Q: The target is an Xcc1710-like domain-containing protein from Gammaproteobacteria: MHFAQDRNTGSYAIRGYGPGEIRINEEIYRESLVISATRLSTDWPPESMAELRAEHIDSLLEMQPEILVLGTGAQLRFPEAAILHRVQSAGVGLEVMDTAAACRTFAVLASEDRNVVAALMMI

The starting design is a 63-residue minibinder: MSELKKKLREALRRAGGLSEEVIDKLADYVEIAEGPLTIYFSRFIITVEFVNGEKEVRIYILQ

Structure prediction before any mutation:
Amino acid sequence: MHFAQDRNTGSYAIRGYGPGEIRINEEIYRESLVISATRLSTDWPPESMAELRAEHIDSLLEMQPEILVLGTGAQLRFPEAAILHRVQSAGVGLEVMDTAAACRTFAVLASEDRNVVAALMMI
Amino acid sequence: MSELKKKLREALRRAGGLSEEVIDKLADYVEIAEGPLTIYFSRFIITVEFVNGEKEVRIYILQ
């Protein structure tokens, strides 16, 4: 039996960011990621907006967010219409911004106890 | 071009500091939205909401 290490079931907070990195709690991440107050995943397949497809949204919607924050990397990029409409068809509000702004926005929304999921392309 | 798109383009031009290419991309993207959307870009926040089935767009300028 492989022992699963301690589950980190506490809250997740973005503590900082800079070129190529995002600090969540006490760790530095250098790849795309999905974060909510209670979950953190680095298994989200797209590493850039160019790789983002509508089917990648489905796992985000399964988290049942009220608000989906999309951090598009170092600069604002618009997701394709199919992606926009998949989020909107689920009744979820989409907020689109570069990733530095997304980190700040997530920190505010999570501190207000909002049901927010942030999908962040690396800076 | 829809009246909403014309008004949005005019408002973005009046704000200044944006190329016509950027204005066109923002206006086109807002036009295709079919539900709630917020775009954070530069010193702008652009929101799309639907009230009684009508699309309402607001621009907030951060100074």
């Amino acid at each position: 039996m492989h022992f699963a290490q301690d589950r980190n079931t506490g809250s997740y907070a973005i503590r900082g960011y800079g070129p190529g990195e995002i600090r969540i709690n006490e760790e530095i991440y250098r790849e795309s990621l999905v974060i909510s107050a209670t979950r953190l995943s680095t298994d989200w397949p797209p590493e850039s907006m160019a790789e983002l497809r509508a089917e990648h949204i489905d796992s985000l919607l399964e988290m049942q967010p009220e608000i989906l924050v999309l951090g598009t990397g170092a600069q604002l990029r618009f997701p394709e219409a199919a992606i926009l409409h998949r989020v909107q068809s689920a009744g979820v509000g989409l907020e689109v911004m570069d990733t530095a702004a997304a980190c700040r926005t997530f920190a505010v929304l999570a501190s207000e106890d909002r049901n927010v999921v942030a999908a962040l392309m690396m800076i | 071009m829809s009246e909403l798109k014309k008004k949005l383009r005019e408002a973005l031009r009046r704000a200044g500091g944006l190329s016509e290419e950027v204005i066109d991309k923002l206006a086109d993207y807002v036009e295709i939205a079919e539900g709630p959307l917020t775009i954070y870009f530069s010193r702008f926040i652009i929101t799309v909401e639907f009230v009684n089935g009508e699309k309402e767009v607001r621009i907030y300028i951060l100074q």

Where do they meet?

A: All the structures and binding outcomes here are computed predictions, not measurements. The binder's first strand pairs with the backbone of target L94 and V96. Its second helix rests against target F78, P79, A81 and L84, and the connecting loop passes target H85 and Q88. The starting design serves as the current lead until another beats it, and every change is made on the current lead.

Q: Does changing A to S at position 33 and Y to P at position 40 hurt binding?

A: Yes, predicted binding suffers badly. S33 gains a hydrogen bond to target Q88, and binder K25 meets target F78. But P40 keeps only the contact with target M97, losing tyrosine's hydrogen bond to E95 and the backbone pairing with V96. Proline has no amide hydrogen, so it plausibly disrupts strand pairing, though serine may share the blame.

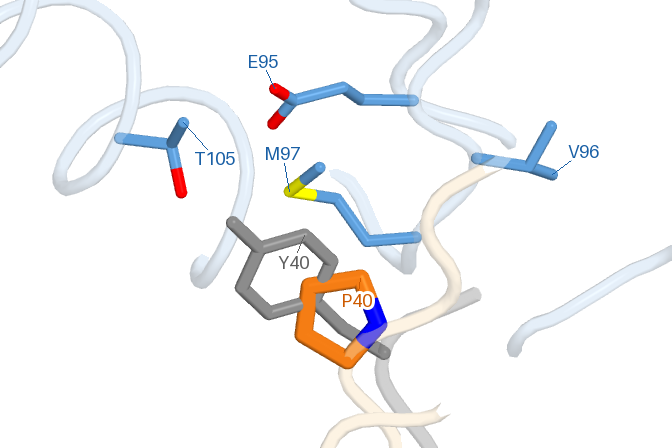
Y to P at position 40, with the old side chain gray, the new one orange, and target E95, V96, M97 and T105 blue. The close-ups each come from a single predicted structure, whose polar contacts are dashed; the text goes by what most predictions agree on, which may be fewer bonds.

Q: Is F to V at position 41 an improvement?

A: Yes, a predicted improvement, and this design becomes the current lead. Valine touches target L76 just as phenylalanine does, while binder K25 picks up target F78. A compact side chain that favors strands may fit this spot more comfortably.

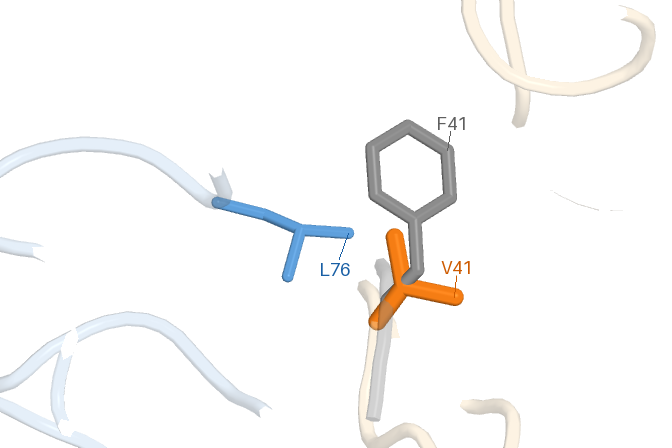
F to V at position 41, beside target L76.

Q: With E to M at position 34 and V to T at position 41, does the binder hold on as well?

A: No, it is predicted to hold on far less well. M34 preserves the loop's contacts with target H85 and Q88, but T41 hardly reaches target L76. Threonine replaces one of valine's methyl groups with a hydroxyl, probably a poor partner for leucine, although methionine may also contribute.

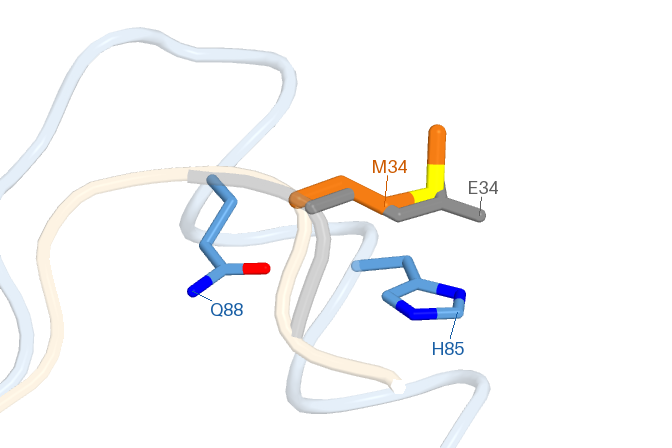
E to M at position 34, beside target H85 and Q88.

Q: I need a binder at least as good as the current lead. Does K to Y at position 25 with Y to L at position 29 clear that bar?

A: No, the prediction falls far short. In the helix, Y25 keeps contact with target F78. L29 still touches target P79 and L84, but loses F78 and has no hydroxyl to bond with the P79 backbone. Binder I32 also loses its backbone hydrogen bond to target H85. New packing by binder V22 and L37 apparently cannot compensate.

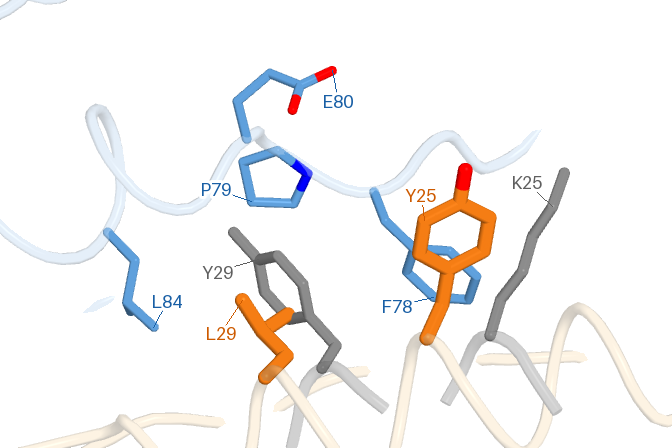
Y to L at position 29 and K to Y at position 25, with target F78, P79, E80 and L84.

Q: Does K to L at position 25 with E to Y at position 34 hurt?

A: No, modelled binding is essentially unchanged, so the current lead stays. L25 still lies against target F78. Y34 adds packing against target Q88 and hydrogen bonds to S89 and the H85 backbone. The contacts do not explain why this brings no net gain.

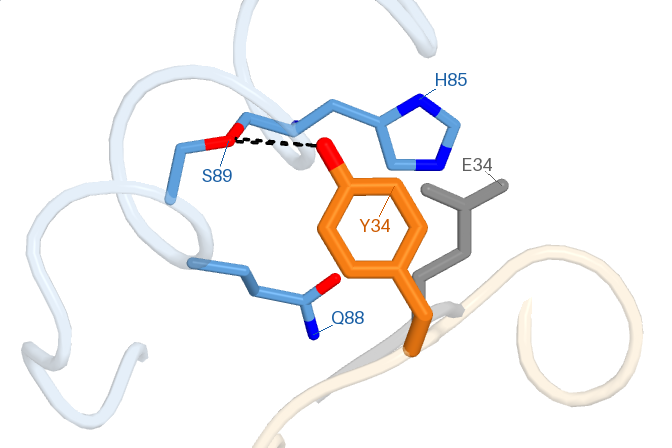
E to Y at position 34, with target H85, Q88 and S89.

Q: Does L to Q at position 37 with V to L at position 41 improve binding?

A: No, it is a predicted regression. Polar Q37 gives up the hydrophobic contact with target L94, while L41 reaches target F78 and V96 as well as L76. The binder shifts: its E21 forms a salt bridge with target R77, but its Y29 loses target P79 and its I32 loses target A81. The new contacts seem a poor trade for the old.

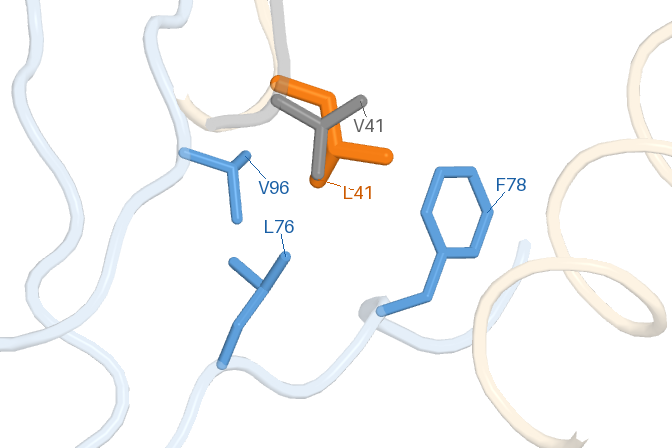
V to L at position 41, with the old binder laid onto the new pose beside target L76, F78 and V96.

Q: Does the binder hold on as well with just E to H at position 34?

A: Yes, about as well in the prediction, and the current lead stays. Histidine keeps the contact with target H85 and the backbone hydrogen bond to Q88, and adds packing against Q88. Glutamate's negative charge therefore looks dispensable.

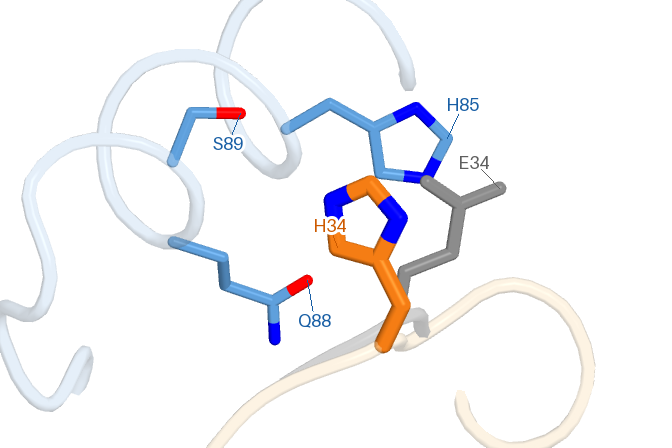
E to H at position 34, with target H85, Q88 and S89.

Q: Does L to I at position 26 with E to F at position 34 at least match the current lead?

A: Yes, and it surpasses it in predicted binding, so both changes carry forward. F34 lies against target H85 and Q88 and keeps the backbone hydrogen bond, while I26 only grazes target F78, which leucine contacts fully. The ring may cover the target's helix well, but the tyrosine and histidine designs make similar contacts without gaining, so neither change can take sole credit.

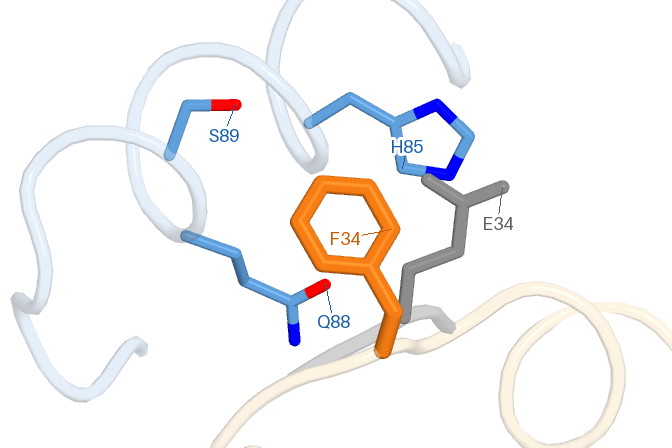
E to F at position 34, with target H85, Q88 and S89.

Q: Do A to M at position 33 and I to F at position 39 hurt binding?

A: Yes, severely in the prediction, which no longer places the binder reliably. In the current lead, A33 just brushes target L84 and Q88, and I39 touches target F78. Both replacements are bulkier, so crowding is possible, but there are no dependable new contacts to inspect.

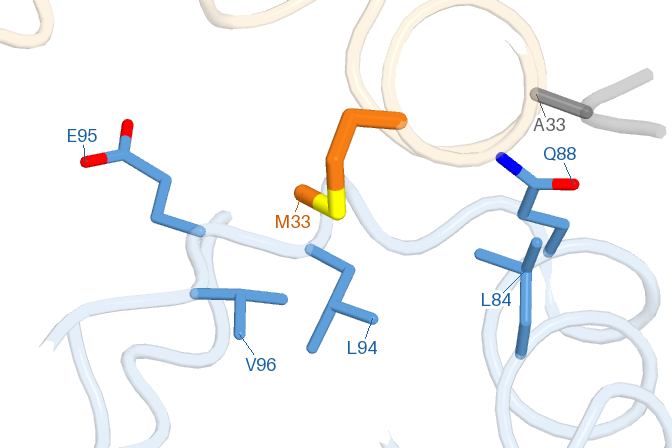
A to M at position 33, laid onto the earlier design's pose, with target L84, Q88, L94, E95 and V96.

Q: Is I to H at position 26 with A to L at position 33 an improvement?

A: No, it is a large predicted regression, with no trustworthy bound arrangement. Both original residues touch the target only lightly, so their contacts explain little. Polarity at 26 or bulk at 33 might disturb the binder's own packing.

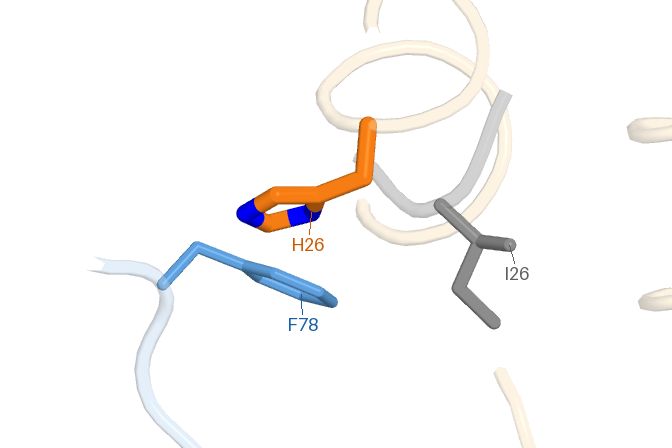
I to H at position 26, laid onto the earlier design's pose beside target F78.

Q: With P to Q at position 36, does the binder still hold on as well?

A: Yes, it is expected to hold about as well, and the current lead keeps proline. Glutamine adds contact with target G93, and both residues make backbone hydrogen bonds to target Q88 and L94. This loop position seems to work mainly through its backbone.

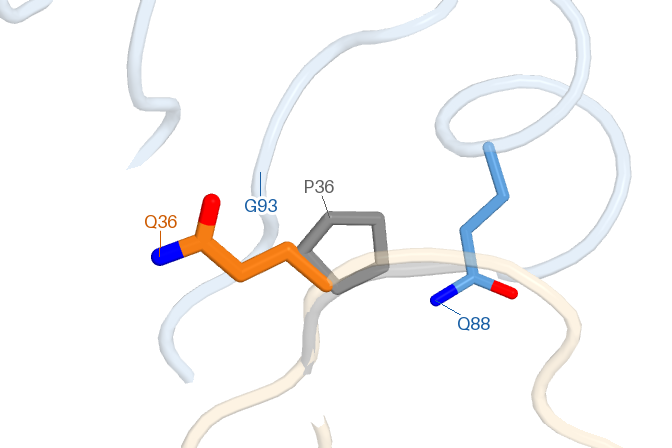
P to Q at position 36, with target Q88 and G93.

Q: Does I to L at position 39 with Y to F at position 40 meet the current lead's standard?

A: No, it is predicted to fall far short, and its placement becomes uncertain. Phenylalanine lacks the hydroxyl that Y40 offers target E95, while leucine reshapes the side chain touching target F78 and favors strands less than isoleucine. Either could matter, conservative as both look.

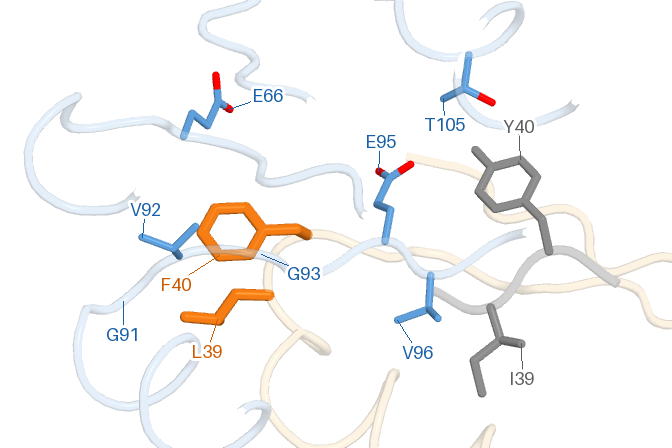
Y to F at position 40 and I to L at position 39, laid onto the earlier design's pose, with target residues including E95, V96 and T105.

Q: Does F to I at position 34 with L to I at position 37 hurt?

A: Yes, computed binding is much worse. I34 still meets target H85 and Q88, and I37 still meets target L94, but binder P36 loses its backbone pairing with L94. Isoleucine branches close to the backbone, which may distort the passage from loop to strand.

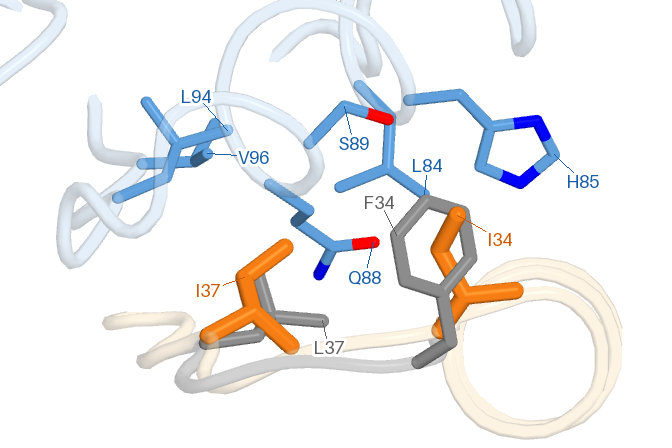
F to I at position 34 and L to I at position 37, with target residues including H85, Q88 and L94.

Q: Do Y to Q at position 29 and T to V at position 38 improve binding?

A: No, the prediction is a regression. V38 retains the strand's contacts with target L94, E95 and V96. Q29 keeps target F78 and the hydrogen bond to P79, but no longer packs against P79 or L84, and binder I32 loses its bond to target H85. This suggests that tyrosine's ring matters as well as its hydroxyl.

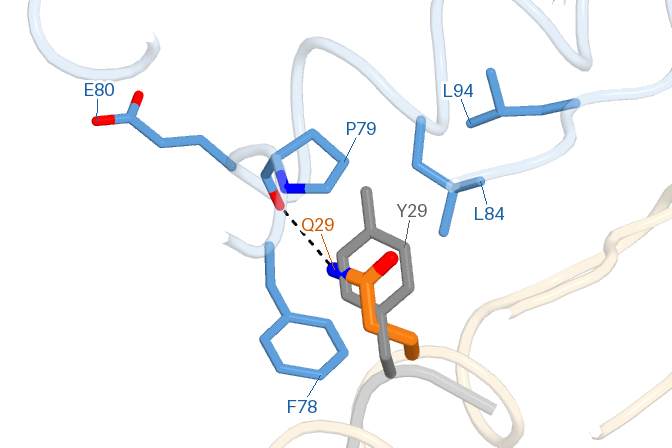
Y to Q at position 29, with target F78, P79, E80, L84 and L94.

Q: Does a design with Y to I at position 29 and G to S at position 35 hold on as well?

A: No, its predicted hold is far weaker. I29 touches target P79 and L84 but loses F78 and the hydrogen bond to P79. S35 adds packing against target Q88, yet binder I32 and P36 lose their backbone bonds to target H85 and Q88, respectively. Losing the tyrosine, glycine's flexibility, or both could be responsible.

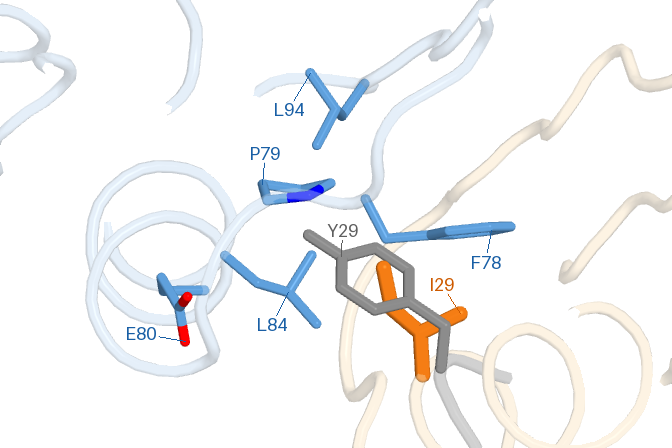
Y to I at position 29, with target F78, P79, E80, L84 and L94.

Q: Is I to K at position 26 alone at least as good as the current lead?

A: No, it falls far short in the prediction, with no reliable placement on the target. Since I26 only skims target F78, direct contact hardly explains this. The position may help pack the helix into the binder, where a charge would be costly.

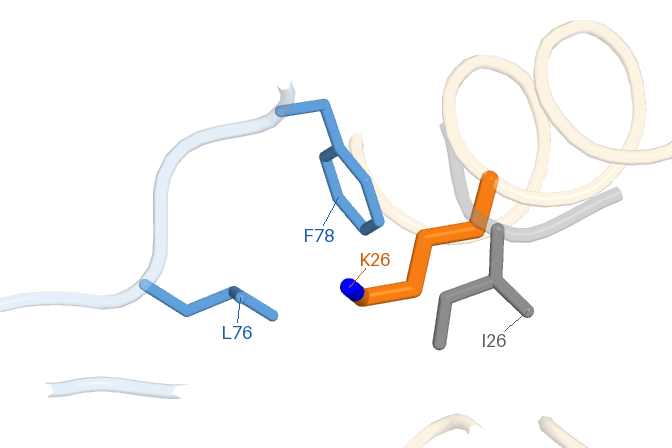
I to K at position 26, laid onto the earlier design's pose beside target L76 and F78.

Q: Do K to Q at position 25 and Y to R at position 40 hurt binding?

A: No, they help predicted binding, and this design becomes the current lead. Q25 keeps contact with target F78. R40 preserves the backbone pairing with target V96 and the packing against M97, replaces the hydrogen bond to E95 with a salt bridge, and adds a hydrogen bond to T105. Pairing opposite charges is a plausible source of the gain, though glutamine may contribute.

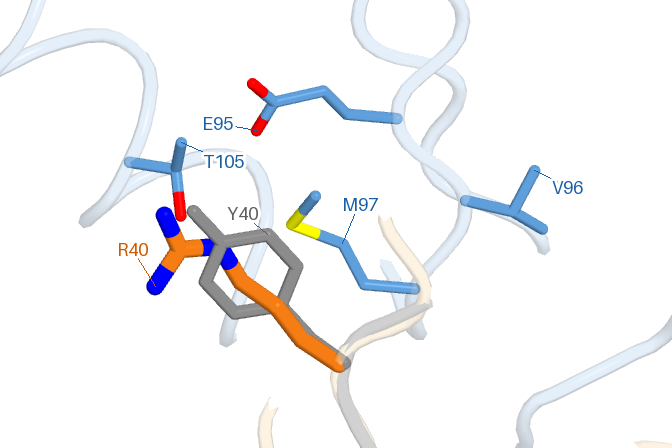
Y to R at position 40, with target E95, V96, M97 and T105.

Q: Which design is best overall?

A: That one, which is predicted to bind far better than the start. It carries Q25, I26, F34, R40 and V41: MSELKKKLREALRRAGGLSEEVIDQIADYVEIAFGPLTIRVSRFIITVEFVNGEKEVRIYILQ

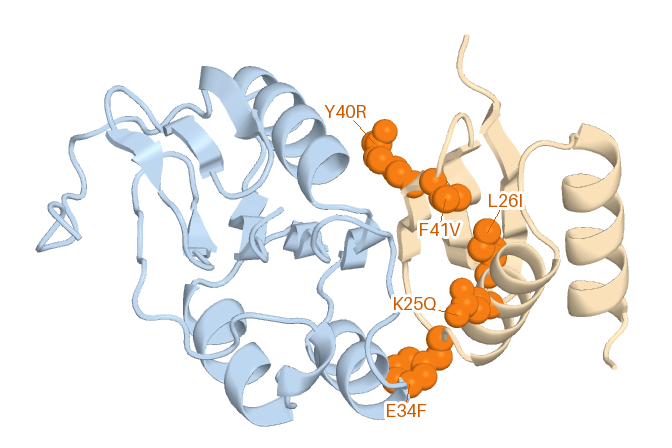
The final complex, with the target pale blue, the binder pale orange, and side chains that differ from the start as orange spheres.

Q: What does this target want from a binder?

A: The predictions favor a strand paired with target L94 and V96 through the backbones of binder positions 36, 38 and 40. Along it, they favor leucine at 37 against target L94, isoleucine at 39 against F78, arginine at 40 reaching E95 and T105, and a small hydrophobic valine at 41 against L76. On the binder's helix, they favor tyrosine at 29, which both covers the target's F78, P79 and L84 patch and bonds to its backbone, supported by hydrophobic binder residues at 26 and 32. The best design has phenylalanine at 34 against target H85 and Q88, while binder positions 25 and 36 appear more tolerant.

They disfavor lysine at 26. Judging from paired changes, they also argue against replacing binder Y29, enlarging A33 or G35, putting proline at 40, making 37 or 41 polar, or placing isoleucine at both 34 and 37. Throughout, preserving the backbone hydrogen bonds looks more valuable than simply adding contacts.